Fitting an antibody to glycerol-3-phosphate dehydrogenase

How does an antibody grip a surface where small, nonpolar side chains lie among charged ones? This site on glycerol-3-phosphate dehydrogenase from Enterobacterales mixes alanines and valines, which offer little to hold, with acidic groups that are costly to pull out of water. Nothing here is measured: the structures and outcomes all come from a model's predictions.

Target sequence: MNQRNASMTVIGAGSYGTALAITLARNGHEVVLWGHDPEHIATLERDRCNAAFLPDVPFPDTLHLESDLATALAASRNILVVVPSHVFGECCARLNR

Starting antibody Fv: VH: QVQLVQSGAEVKKPGSSVKVSCKASGYTFSGGSIHWVRQAPGQGLEWIGYIILSSGTTEYNQKFKDKATITADESTNTAYMELSSLRSEDTAVYYCARHWAPRRYWGQGTLVTVSS VL: DIQMTQSPSTLSASVGDRVTITCSASSSVYNFHWYQQKPGKAPKLLIYTTSTLQSGVPARFSGSGSGTEFTLTISSLQPDDFATYYCHQVENLRWTFGQGTKVEVK

Here is the predicted structure of the unmutated complex.
């Protein structure tokens, strides 16, 4: 696949972020979905679905889960933020420290 | 089919430098980071540093900050690591690796031998 | 920087043995992984995110732990399992490896 399938990073593994990441991955993008809670991310990876919000929707193979924010931000040039802006600002401030 | 293919083995004299290449195939350079790892004979794995491919940002293990310089060329999908002022203790296999969860790719390793 | 200490450094075992390798971190670790390495080969990912088996890894391998203490277990050692094992962590793109555990024939 080519430039149309650019890598994308989705910041926020809640219901909206998960749905967006699945949609992008189904459209052929390599997608990194970042969530702030490492245990939640581990659960999502084990289940390969979000059982709480989308139990019957399996994650495509091109959907990747990540709990290390720096790794997720480095993964692509295209970053979609789906958390409240103050949450993202706090996360970024921790990286700079 | 992502592969990281490294340049061939090098034999170098003390005091010289070497530049190891790591060519990525099967993906664009816009995603993720390339890490470099050293393994001296009979020793464990040591992390040297990384480069973020999209921005060129680098960071180094403090141990290697005056030894290694990591660069990348997006046009050729290639990352480089240059080792300067080589000494015999720099004799090791040097790996490049890409970490993009859950996918982890490793180059085949490049043996650098430093001998007088 | 987080430091990772593996125990034991070398382990002699026979086919069929239950093998346990531990890794202790100097502070809490969230992105923890296990690698296997055979002579002359690059490291191979076995387990990522503490307990998730990489595709193609046999079910006799398992990982557990949290915080600062992590364990790799091989329930019944097979001939293909004689290798060196490394724990690995990622924090803010920085990597740390344990010193390695060599599992060799008794």
């Amino acid at each position: 696949m080519n430039q149309r399938n650019a890598s994308m990073t989705v910041i926020g593994a809640g219901s909206y972020g998960t749905a967006l990441a699945i949609t992008l991955a189904r459209n052929g993008h390599e997608v990194v979905l970042w969530g702030h809670d490492p245990e939640h991310i581990a659960t999502l990876e084990r289940d390969r679905c979000n059982a709480a919000f989308l139990p019957d929707v399996p994650f495509p193979d091109t959907l990747h889960l990540e709990s290390d924010l720096a790794t997720a931000l480095a993964a692509s040039r295209n970053i979609l933020v789906v958390v409240p802006s103050h949450v993202f600002g706090e996360c970024c401030a921790r990286l700079n420290r | 089919q992502v592969q990281l293919v490294q340049s061939g083995a090098e034999v170098k004299k003390p005091g010289s430098s070497v530049k190891v290449s790591c060519k990525a195939s099967g993906y664009t350079f816009s995603g993720g980071s390339i890490h470099w790892v050293r393994q001296a004979p009979g020793q464990g794995l040591e992390w040297i540093g990384y480069i973020i491919l999209s921005s060129g940002t680098t960071e180094y293990n403090q141990k290697f900050k005056d030894k290694a310089t990591i660069t990348a060329d997006e046009s050729t999908n290639t990352a480089y690591m240059e080792l300067s002022s080589l000494r015999s203790e720099d004799t090791a296999v040097y790996y490049c690796a890409r970490h993009w969860a859950p996918r982890r790719y490793w180059g085949q390793g490049t043996l650098v031998t430093v001998s007088s | 920087d987080i430091q990772m200490t593996q125990s034991p450094s070398t382990l002699s075992a026979s086919v069929g043995d239950r093998v346990t390798i531990t890794c202790s971190a100097s502070s809490s670790v969230y992105n923890f992984h296990w690698y296997q390495q055979k002579p002359g080969k690059a490291p191979k990912l076995l387990i990522y995110t503490t307990s998730t088996l990489q595709s193609g890894v046999p079910a006799r391998f398992s990982g557990s732990g949290s915080g600062t203490e992590f364990t790799l277990t091989i329930s019944s050692l097979q001939p293909d399992d004689f290798a060196t094992y490394y724990c690995h962590q990622v924090e803010n793109l920085r990597w740390t490896f344990g010193q390695g555990t060599k599992v060799e024939v008794k």

Numbering runs sequentially along each chain. Antibody residues are labelled heavy or light, and all others belong to the target. Each mutant is compared with the reference, the best design so far.

1. Heavy G32E, light N31R and light L93V together bring no predicted change, and the reference stays. The antibody does adopt a different pose. Heavy Glu32 lacks the glycine's backbone hydrogen bonds to Ala74 and Ala75, light Arg31 leaves Ser67 for a salt bridge with Glu30, and light Val93 lies against Glu30 and Thr62 instead of Ala70 and Thr71.

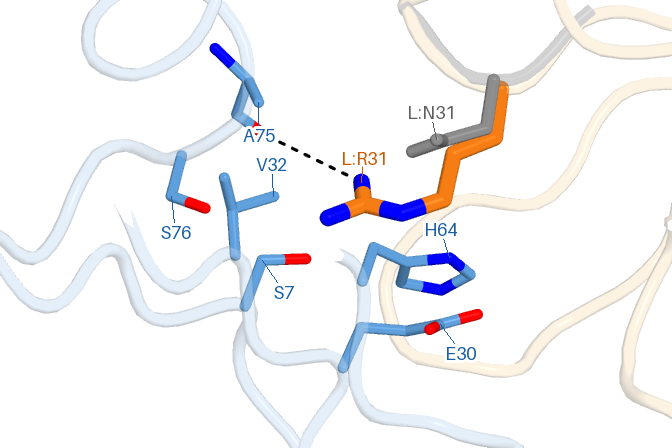
Light N31R near Glu30 and Ala75, with the old binder laid onto the new pose (old side chain gray, new one orange, target blue). In every panel, a dashed line is a polar contact in that particular model; the text follows the consensus of the predictions, so the two can differ.

2. Light L93Y gives a predicted loss and is dropped. The leucine rests on Ala70 and Thr71 while its backbone hydrogen-bonds to Asp68. With tyrosine, the model finds no reliable placement for the antibody, perhaps because a rigid ring suits this helix surface poorly.

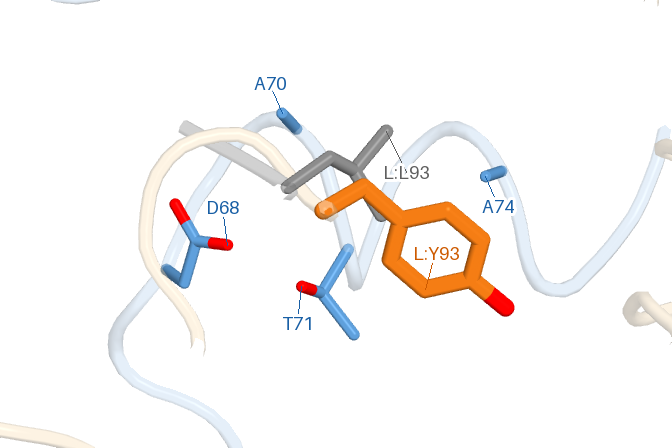
Light L93Y beside Asp68, Ala70 and Thr71.

3. Light V90R earns a predicted gain and becomes the reference. Where valine simply leans on Asp68, arginine forms a salt bridge with Glu66 and a hydrogen bond to Thr71. Giving this acidic patch a polar partner seems to outweigh the side effects: light Glu91 now sits near the like-charged Asp68, and heavy Gly32 loses its bond to Ala75.

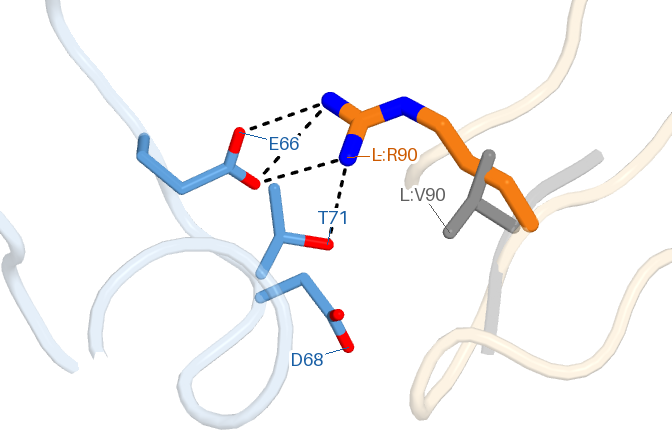
Light V90R with Glu66, Asp68 and Thr71.

4. With light L93F, the predicted loss is large, so the leucine stays. Its packing on Ala70 and Thr71 gives way to an uncertain pose. Phenylalanine has no hydroxyl, which points to the ring itself as the likely trouble with both aromatic swaps.

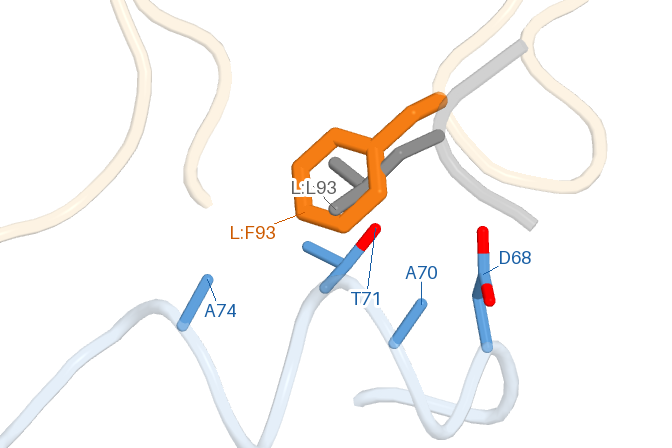
Light L93F near Ala70 and Thr71.

5. Light Y30F leaves the prediction level and is not kept. The phenylalanine holds the tyrosine's contact with Pro38 and also reaches Ala42 and Ser67, while heavy Gly32 regains its bond to Ala75. The hydroxyl looks dispensable, and the added contacts bring no evident benefit.

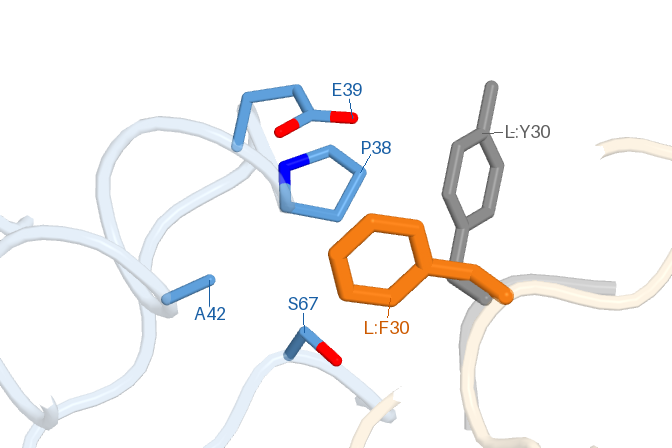
Light Y30F among Pro38, Ala42 and Ser67.

6. Combining heavy G32Q, heavy L53M and light R90E produces a large predicted loss, and all are discarded. No dependable pose emerges. Glutamate in place of light Arg90 would face Glu66 and Asp68 with their own charge, a plausible cause. But glutamine could also disturb heavy Gly32's backbone bond to Ala74, and even heavy Leu53, which has no stable contact, cannot be ruled out.

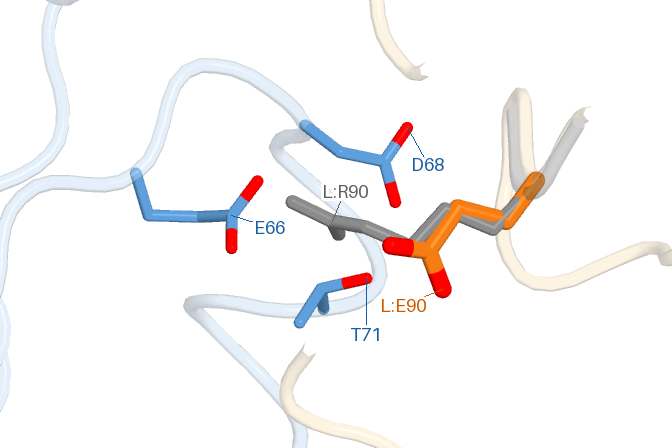
Light R90E near Glu66 and Asp68, with the mutant laid onto the earlier design's pose.

7. Heavy A101Q makes no predicted difference, and the reference holds. Alanine only grazes His64, Leu65 and Glu66, whereas glutamine hydrogen-bonds through its backbone to His64 and also bonds to the backbone of Leu65. These bonds may merely repay the cost of shedding water.

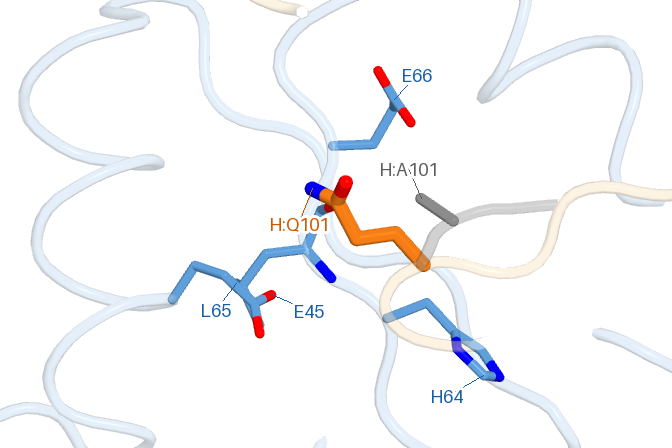
Heavy A101Q alongside His64, Leu65 and Glu66.

8. A predicted gain follows heavy S54F, which is carried forward. Serine touches only Arg77, while phenylalanine spreads across Ala74, Ser76 and Arg77. A broad ring probably covers this helix end and its adjoining loop better. Elsewhere, heavy Arg103 recovers a salt bridge with Glu30.

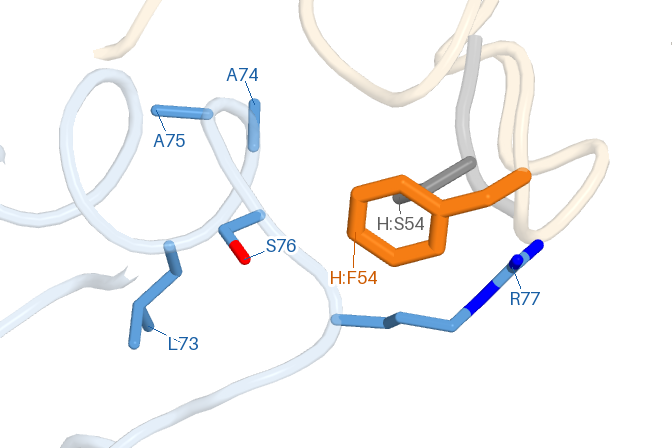
Heavy S54F against Ala74, Ser76 and Arg77.

9. Heavy G31D, heavy W100Y and light R90H jointly deliver a predicted gain, making this mutant the reference. Heavy Asp31 hydrogen-bonds to Ser7, where glycine only brushed Ala74 and Ala75. Heavy Tyr100 keeps the tryptophan's packing on His64 and Ala75, trades Glu30 for Val32, and gives up a bond to the Ala75 backbone. Light His90 replaces the Glu66 salt bridge with a hydrogen bond and nestles against Asp68 and Thr71. Backbone bonds also return, from heavy Gly32 to Ala75 and light Leu93 to Asp68. No single swap can claim the credit.

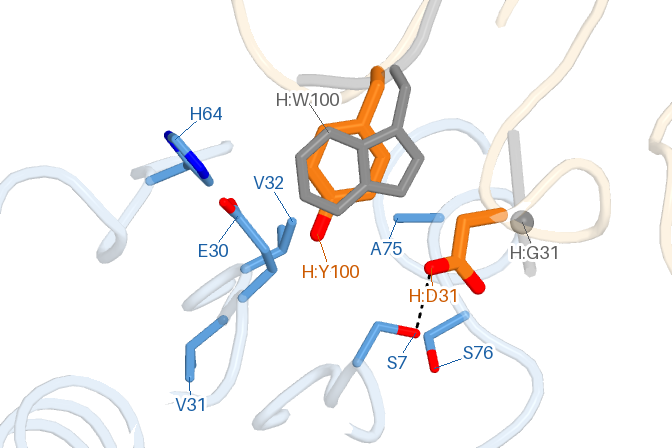
Heavy W100Y and heavy G31D with Ser7, Val32, His64 and Ala75.

10. Heavy D31G, heavy F54N and heavy Y100W amount to a predicted loss and are set aside. The Ser7 bond disappears, and heavy Asn54 bonds to the Ala74 backbone but packs only against Arg77. Heavy Trp100 regains Glu30 and its Ala75 bond, while heavy Gly32 loses its own. Since the helpful phenylalanine goes too, this says little about the two reversions individually.

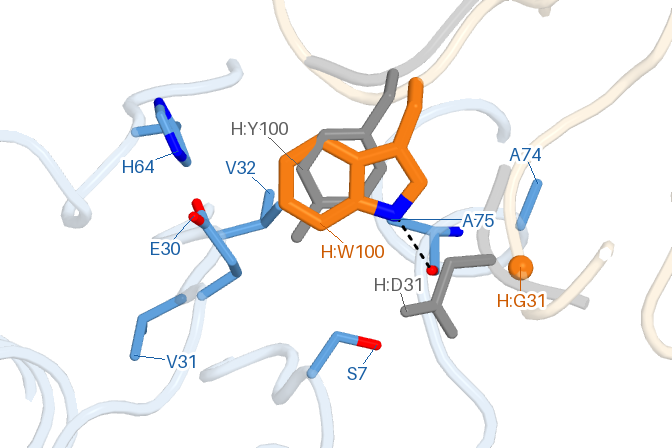
Heavy Y100W and heavy D31G near Ser7, Glu30 and Ala75.

11. The prediction is unmoved by light Y30I, so tyrosine remains. Isoleucine meets Pro38 just as the ring does, suggesting that this contact needs no aromatic side chain.

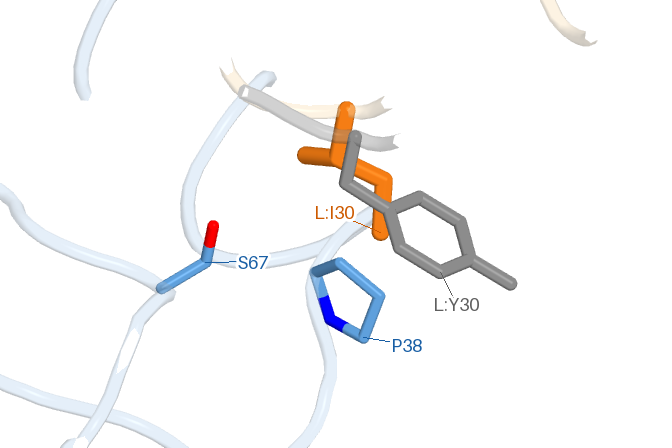
Light Y30I next to Pro38.

12. Heavy A101M brings a large predicted loss and is not retained. Alanine's packing on His64 becomes a backbone hydrogen bond, and heavy Gly32 lets go of Ala75. Glutamine is similar in length and made the same His64 bond harmlessly, though in an earlier reference. Methionine's inability to make its polar contact with Leu65 may matter, but the contacts do not explain so steep a drop.

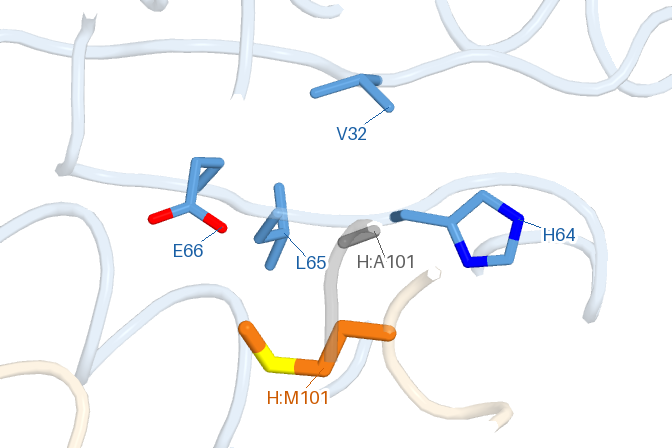
Heavy A101M beside His64 and Leu65.

13. For heavy I52A the predicted result is a tie, and isoleucine stays. The smaller side chain hardly reaches Ala74. Heavy Phe54 also slips off Ala74 and Ser76, and heavy Tyr100 off His64, but a new hydrogen bond from heavy Ser30 to Arg77 may compensate.

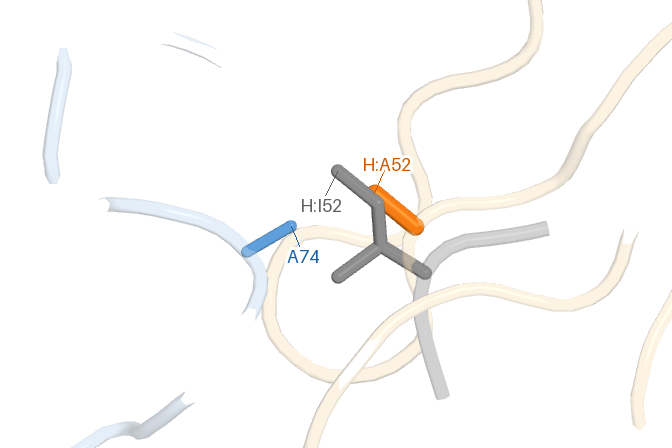
Heavy I52A facing Ala74.

14. Heavy P102T yields a predicted gain and is adopted. Proline lies against His64, yet threonine merely skims Leu65 and Glu66, and heavy Arg103 loses its Glu30 salt bridge. Direct contacts hardly account for the result. Removing proline's backbone constraint may let the loop settle, which would fit heavy Ala101 now reaching Val32.

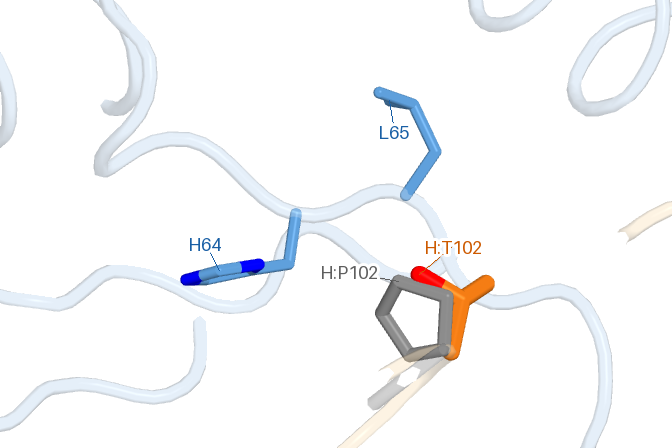
Heavy P102T near His64 and Leu65.

15. Light Y30N registers neither a predicted gain nor a loss, leaving the reference as it is. Asparagine still touches Pro38, as tyrosine, phenylalanine and isoleucine do, so this position appears to accept varied chemistry.

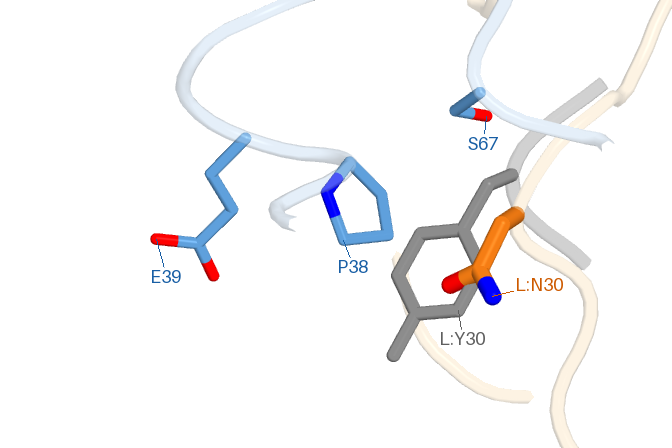
Light Y30N by Pro38 and Ser67.

16. Heavy G32P, heavy S33D and light N31D together cause a large predicted loss and are dropped. The model cannot settle on a pose. Proline lacks the backbone NH that heavy Gly32 can offer the Ala74–Ala75 stretch. Aspartate adds charge both at heavy Ser33, which grazes Ala74, and at light Asn31, which bonds to Ser67 between Glu66 and Asp68. Any of these could contribute.

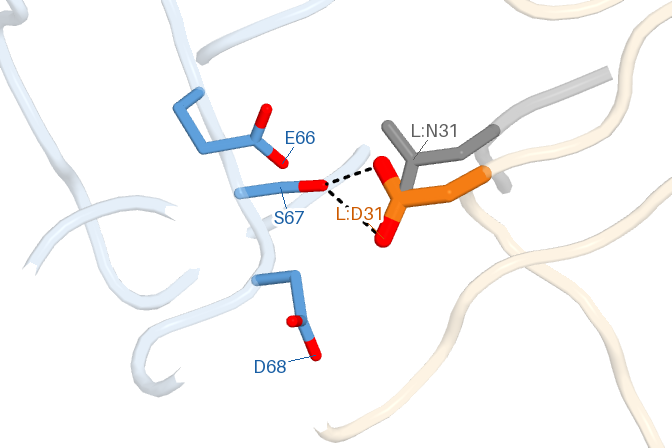
Light N31D with Glu66, Ser67 and Asp68.

The best design overall is mutant 14, a large predicted gain over the start with a confidently modelled interface. It carries heavy G31D, S54F, W100Y and P102T, plus light V90H.

Final design: VH: QVQLVQSGAEVKKPGSSVKVSCKASGYTFSDGSIHWVRQAPGQGLEWIGYIILFSGTTEYNQKFKDKATITADESTNTAYMELSSLRSEDTAVYYCARHYATRRYWGQGTLVTVSS VL: DIQMTQSPSTLSASVGDRVTITCSASSSVYNFHWYQQKPGKAPKLLIYTTSTLQSGVPARFSGSGSGTEFTLTISSLQPDDFATYYCHQHENLRWTFGQGTKVEVK

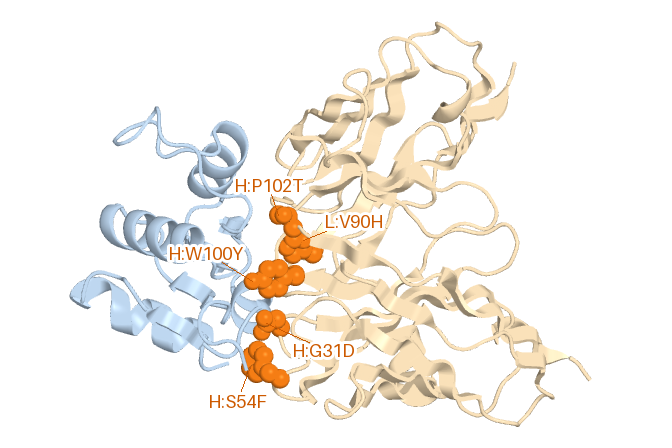
The whole final complex, with the target pale blue, the binder pale orange and side chains that differ from the start as orange spheres.

What does this target want? At the acidic Glu66–Asp68 patch, the predictions favor a hydrogen-bond donor, arginine or histidine, at light 90. Beside it they favor leucine at light 93 against Ala70 and Thr71. Around Ala74 to Arg77, they favor phenylalanine at heavy 54, with heavy Gly32 supplying backbone bonds and heavy Glu74 pairing with Arg77.

Over Val32 and His64, the preferred loop has an aromatic ring at heavy 100, alanine at heavy 101 and threonine rather than proline at heavy 102. Heavy Asp31 offers Ser7 a partner, though its separate worth is untested. Light 30 is permissive, and heavy 52 tolerates a smaller residue.

The predictions argue against rings at light 93 and methionine at heavy 101. More tentatively, since these swaps came in groups, they discourage acids at light 31 or 90 and replacing heavy Gly32 in this pose.